The binder covers a surface of TssJ, a type VI secretion system lipoprotein from Photorhabdus, formed by two strands, the turn between them and neighbouring loops. It is a 92-residue minibinder whose second strand pairs with one target strand through backbone hydrogen bonds, while its first helix lies across the adjoining side chains.

Target sequence: MKNKTNFYNVIKRSFSVLLIIFLINGCSDSISNNEKRLQAIEQARPVYANNAIRLKMTADPQLNVFNNMPNSCTILIAQAEKREQLDKLLANPTLLRNLFAGTGATENILQLDNYVMMPGQSVSLHIDRAEQARYIALIAGYYPAPDSAHVRVLSLPLRLEQRGWWNKSWNAEFVPMNIDLMLGRYAITRSNVSAGNAGDEVIFPEQTAESDNRNLLRK

Starting binder sequence: EPGDRIRVTVTITVTTPDGVTVTNHYPLDLPRDVSPGERRQQRRQLEQYRDALAANEEYARRRFADTADPASYAEARRRYAAFSDVLERLIQ

All structures and binding outcomes here are predictions from a modelled interface, not measurements. Each mutant is made from the best design so far, and its mutations are carried forward only if it improves on that design.

## Asn24Ser

Asn24, on the binder's second strand, hydrogen bonds to target Tyr115 and Gln121 and rests against Val123. The Asn24Ser variant is predicted to gain affinity, and the mutation is kept. Serine retains the Gln121 and Val123 contacts and bonds to the backbone of target Ser122, while binder Tyr26 takes over the bond to Tyr115. A shorter polar side chain may fit better between the paired strands.

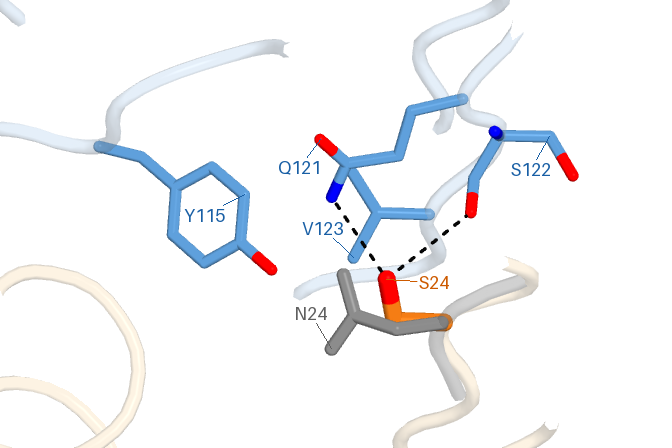
Asn24Ser is shown with the old side chain in gray, the new one in orange, and target Tyr115, Gln121, Ser122 and Val123 in blue. Each close-up shows one of several predicted models, with close polar atoms joined by dashes; the text goes by what most predictions agree on, which may be fewer bonds.

## Gln41Glu

Gln41, on the binder's first helix, lies against target Met69. Applied to this binder, Gln41Glu is predicted to be detrimental to binding. Glutamate only grazes Met69, and binder Val22 loses contact with target His126. A charged group is probably a poorer neighbour for methionine than a neutral amide.

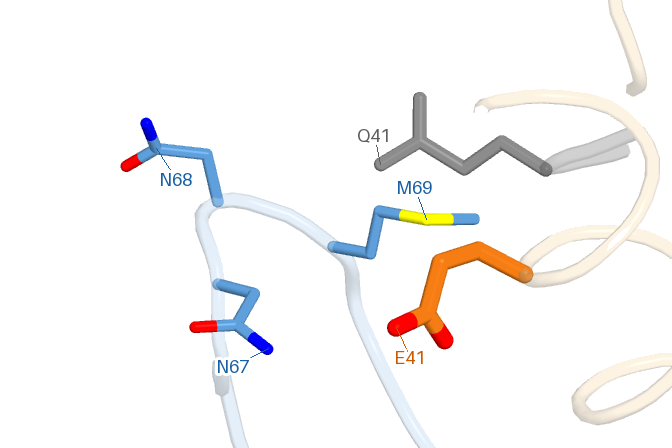
Gln41Glu is shown beside target Asn67, Asn68 and Met69.

## Tyr26Arg

Tyr26, on the binder's pairing strand, hydrogen bonds to target Tyr115 and sits against Met118 and Gln121. With Tyr26Arg present, the binder's hold is expected to loosen. Arginine keeps the same partners, although binder Tyr49 loses contact with target Pro119. The contacts explain little, but a flexible, charged chain may cover this patch less well than a ring.

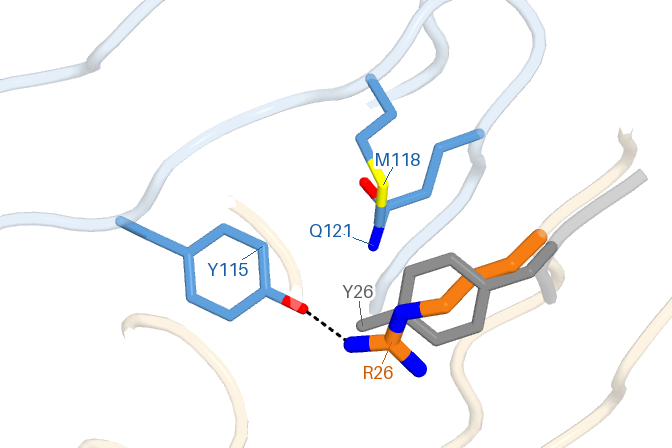
Tyr26Arg is shown with target Tyr115, Met118 and Gln121.

## Asn56Ile

Asn56Ile replaces a binder helix residue that touches target Tyr115 and hydrogen bonds to both it and the Val116 backbone. Predicted binding is greatly diminished. Isoleucine still touches Tyr115 but makes neither bond, and binder Gln48 loses its bond to the target Ser72 backbone. The likely cost is leaving target polar groups without a partner.

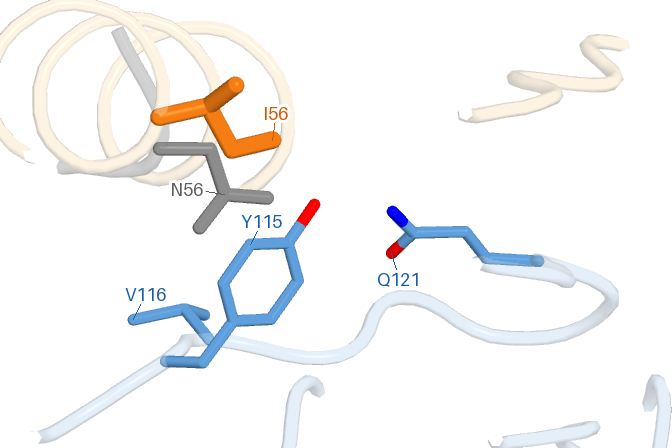
Asn56Ile is shown with target Tyr115, Val116 and Gln121.

## Tyr26Phe

Tyr26Phe removes the hydroxyl from the binder residue that bonds to target Tyr115. Against the best design so far, modelled binding is weaker. The ring still meets target Met118 and Gln121, but the hydrogen bond is gone. Together with the arginine mutant, this suggests that both ring and polar tip are useful in this design.

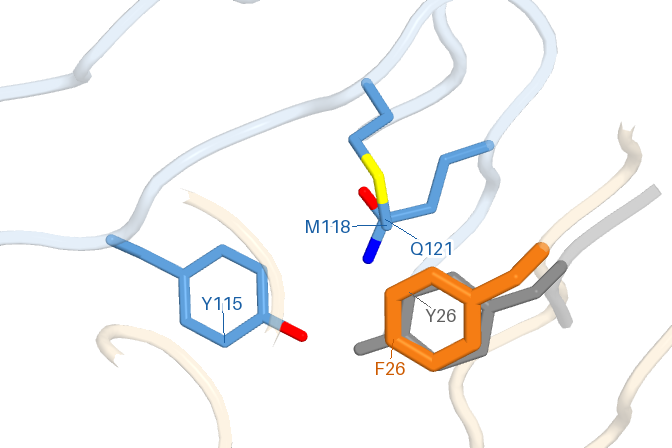
Tyr26Phe is shown beside target Tyr115, Met118 and Gln121.

## Gln41Met and Ala52Leu

Both mutations fall in the binder's helix, where Gln41 touches target Met69 and Ala52 faces Val116 and Met118. The double mutant is predicted to lose much of its affinity. It cannot be placed reliably on the target, so its contacts are unknown. Leucine may be too bulky for the space alanine occupies, but neither mutation is tested alone.

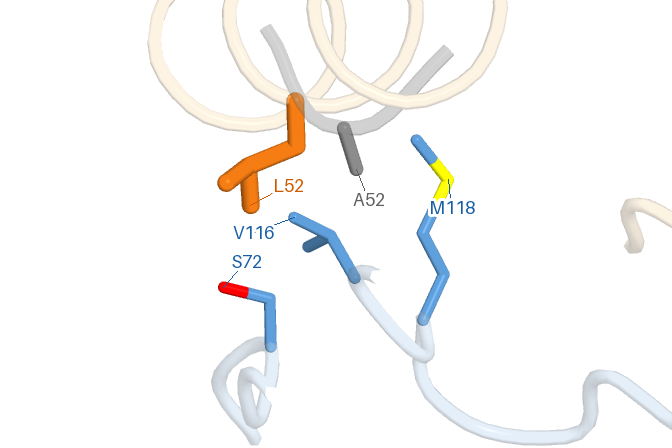
Ala52Leu is shown with target Ser72, Val116 and Met118.

## Pro17Ala and Thr21Arg

Binder Pro17 lies in a loop with no lasting target contact, and Thr21, on the pairing strand, only brushes target His126. Applied together, Pro17Ala and Thr21Arg are predicted to benefit binding, and both are carried forward. Alanine likewise finds no stable partner, and arginine just skims His126. These contacts do not explain the gain, which cannot be assigned to either mutation.

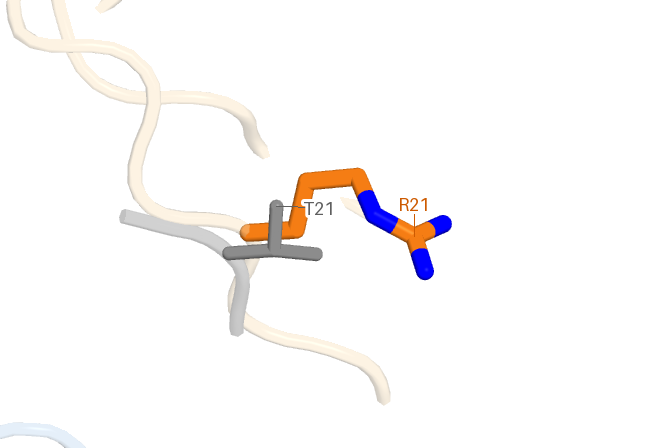
Thr21Arg is shown with no target residue near enough to draw.

## Gln48Ser

Gln48 reaches from the binder's helix to a target loop, lying against Asn71 and hydrogen bonding to it and to the Ser72 backbone. With Gln48Ser in place, the modelled hold loosens. Serine makes only slight contact with Ser72 and is probably too short to form either bond.

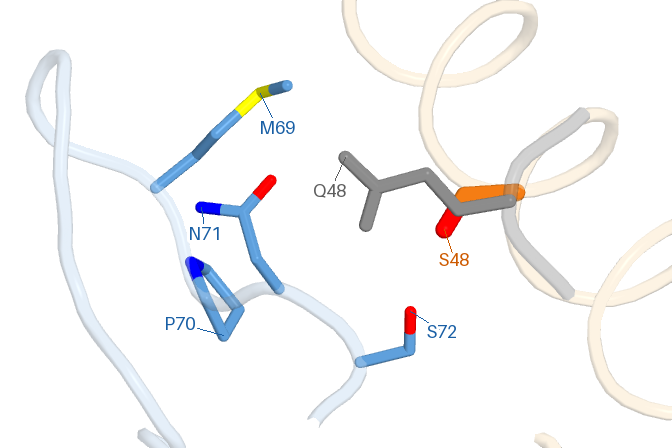
Gln48Ser is shown with target Met69, Pro70, Asn71 and Ser72.

## Gln48Leu

Gln48Leu puts a hydrophobic side chain in place of the same binder amide that bonds to target Asn71 and Ser72. Compared with the best design so far, predicted binding is weaker. Leucine hardly reaches target Met69 and Asn71, and the helix gains some packing contacts while losing others. Taken with serine, this implies that the position needs both length and hydrogen bonding.

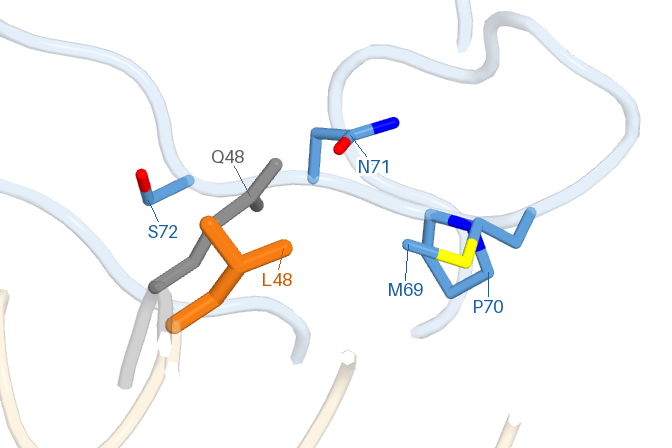
Gln48Leu is shown beside target Met69, Pro70, Asn71 and Ser72.

## Asn56Gln

Asn56Gln lengthens the binder side chain that contacts target Tyr115 and Val116, bonding to the former and to the backbone of the latter. Computed binding is greatly enhanced, and the mutation is kept. Glutamine still lies against Tyr115 and bonds to the Val116 backbone, but exchanges the Tyr115 hydrogen bond for one to target Gln121. The extra methylene plausibly lets the amide bridge the two target strands, which isoleucine cannot do.

Changes elsewhere may contribute, as binder Asp18 now engages target Asn50 and Asn51. Binder Val20 and Val22 lose their packing against target His126, and binder Tyr26 loses its bond to Tyr115, which therefore seems dispensable in this setting.

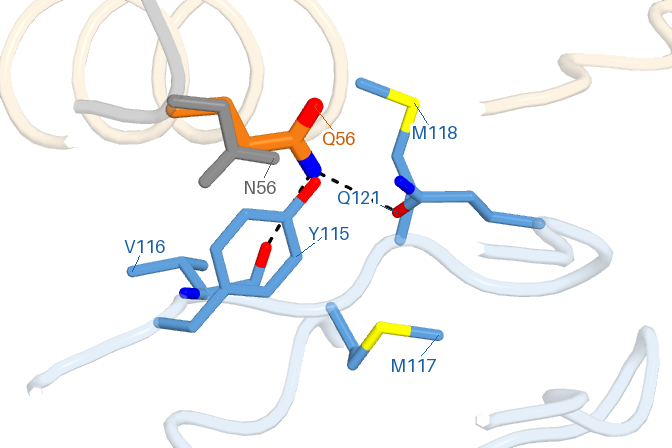
Asn56Gln is shown with target Tyr115, Val116, Met117, Met118 and Gln121.

## Tyr59Asn

Tyr59, further along the binder's helix, covers target Asp113 and Tyr115 and hydrogen bonds to Asp113. The Tyr59Asn variant suffers a large predicted loss of affinity. The binder adopts a different pose, in which asparagine bonds to the backbone of target Ala101. The large aromatic side chain probably helps to anchor the original arrangement.

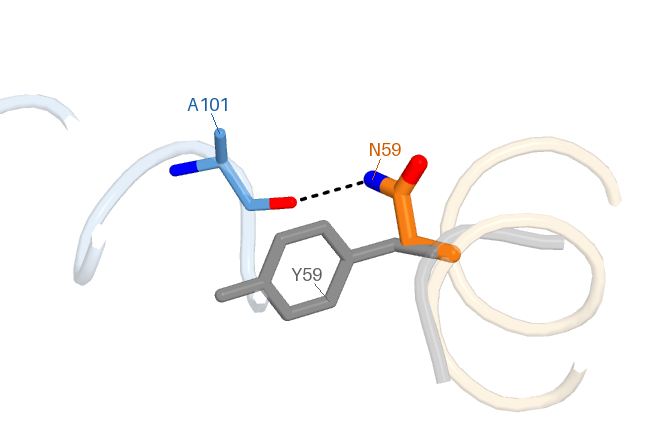
Tyr59Asn is shown near target Ala101, with the old binder laid onto the new pose.

## Pro27Ala

Pro27, on the binder's pairing strand, rests against target Gly120. In this binder, Pro27Ala is predicted to be about neutral for binding, so proline stays. Alanine lightly touches target Pro119 and Gly120. Binder Asp18 loses its contacts, while binder Arg63 bonds to target Asn51 and the His126 backbone, and binder Val22 regains His126. These changes may offset each other, or the proline contact may matter little.

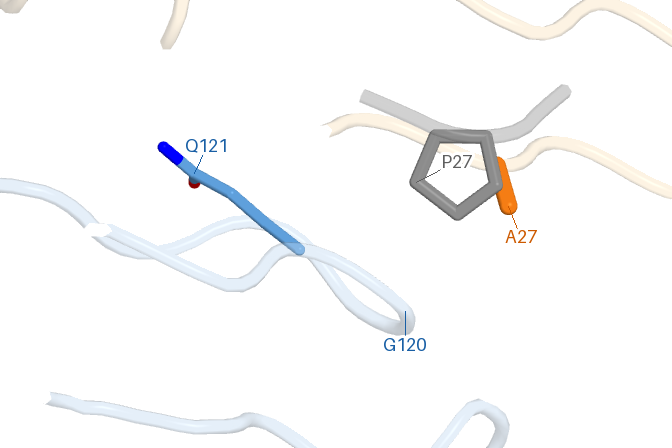
Pro27Ala is shown with target Gly120 and Gln121.

## Ser24Glu

Binder Ser24 bonds to target Gln121 and the Ser122 backbone and touches Val123. With Ser24Glu present, the hold is expected to loosen sharply. No dependable bound arrangement emerges. Since serine also outperforms asparagine, the site is probably too confined for a long, charged side chain.

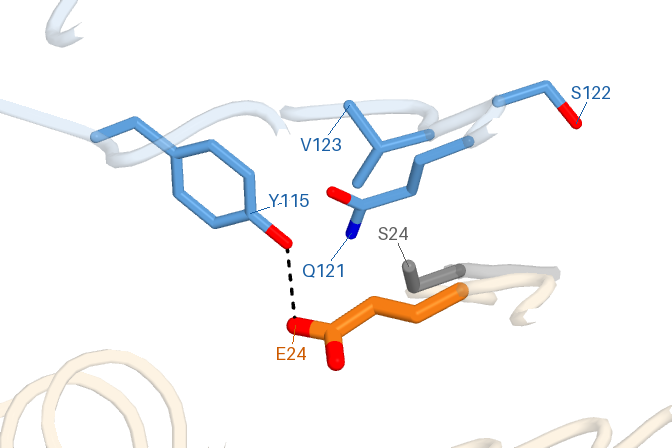
Ser24Glu is shown with target Tyr115, Gln121, Ser122 and Val123.

## Tyr59Arg

Tyr59Arg introduces a positive charge where the binder's tyrosine meets target Asp113 and Tyr115. Modelled binding is strongly diminished. No salt bridge to Asp113 forms. Instead the pose shifts, arginine merely grazes target Ala101, Gly102 and Asn114, and binder Asp18 loses its contacts. Charge apparently cannot replace the packing of the ring.

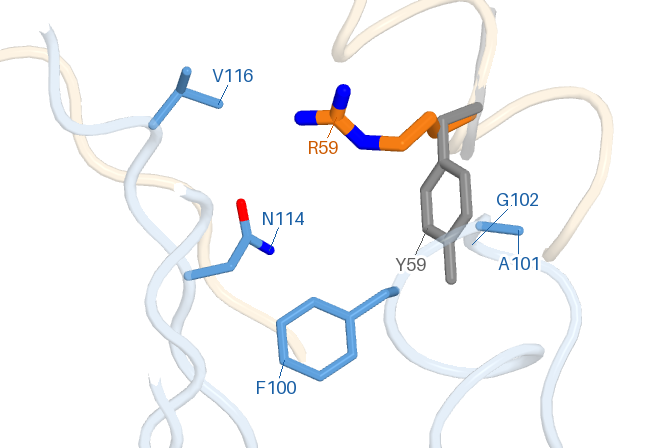
Tyr59Arg is shown near target Phe100, Ala101, Gly102, Asn114 and Val116, with the old binder laid onto the new pose.

## Leu53Phe and Tyr59Asn

In the binder's helix, Leu53 touches target Met118, and Tyr59 covers Asp113 and Tyr115. Relative to the best design so far, the double mutant is predicted to bind far more weakly. The pose shifts, neither new residue holds a consistent target contact, and binder Asp18 and Val20 lose backbone hydrogen bonds to the target. Tyr59Asn is very damaging alone and could account for this, leaving the effect of Leu53Phe unresolved.

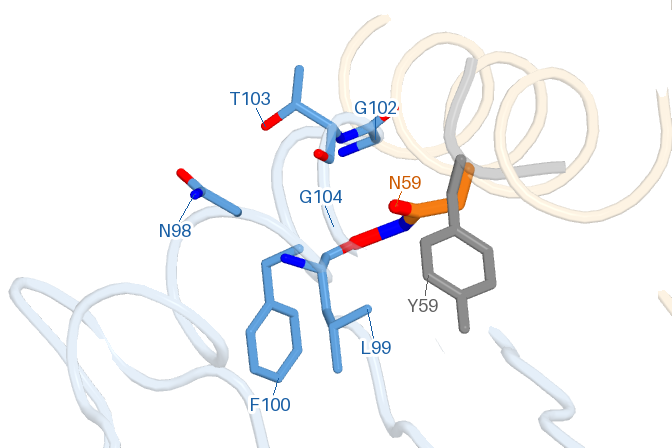
Tyr59Asn is shown near target Asn98, Leu99, Phe100, Gly102, Thr103 and Gly104, with the old binder laid onto the new pose.

## What the predictions favor

The best design overall carries Pro17Ala, Thr21Arg, Asn24Ser and Asn56Gln. It is predicted to bind far better than the starting design, and its interface is modelled with confidence. In this complex, binder Arg21 hydrogen bonds to target Asn51 and the His126 backbone and forms a salt bridge with Asp128, contacts not seen when it is first introduced.

Final binder sequence: EPGDRIRVTVTITVTTADGVRVTSHYPLDLPRDVSPGERRQQRRQLEQYRDALAAQEEYARRRFADTADPASYAEARRRYAAFSDVLERLIQ

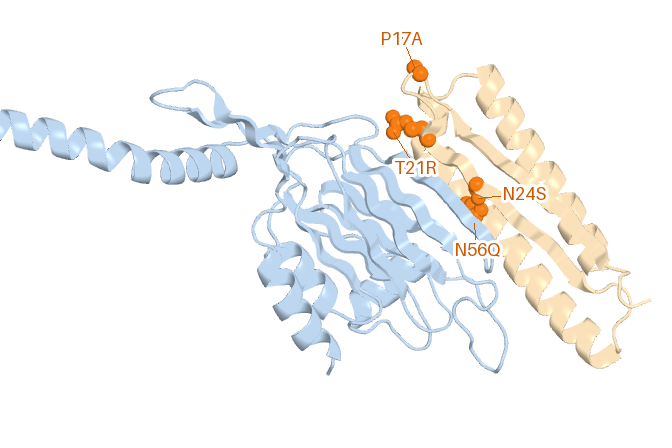
The final complex is shown with the target in pale blue, the binder in pale orange and the mutated side chains as orange spheres.

The predictions favor a binder strand paired with the backbone of target Ser122, Ser124 and His126. On that strand they prefer a small polar residue at position 24 and tyrosine at 26, over target Met118 and Gln121, while position 27 tolerates alanine. On the helix they prefer long, neutral amides at 48, reaching target Asn71 and Ser72, and at 56, linking target Val116 and Gln121, with tyrosine at 59 against target Asp113 and Tyr115.

The substitutions to avoid in the binder are glutamate at 24 or 41, arginine or phenylalanine at 26, serine at 48, hydrophobic replacements for the amides at 48 and 56, the pairing of Met41 with Leu52, and loss of the aromatic ring at 59.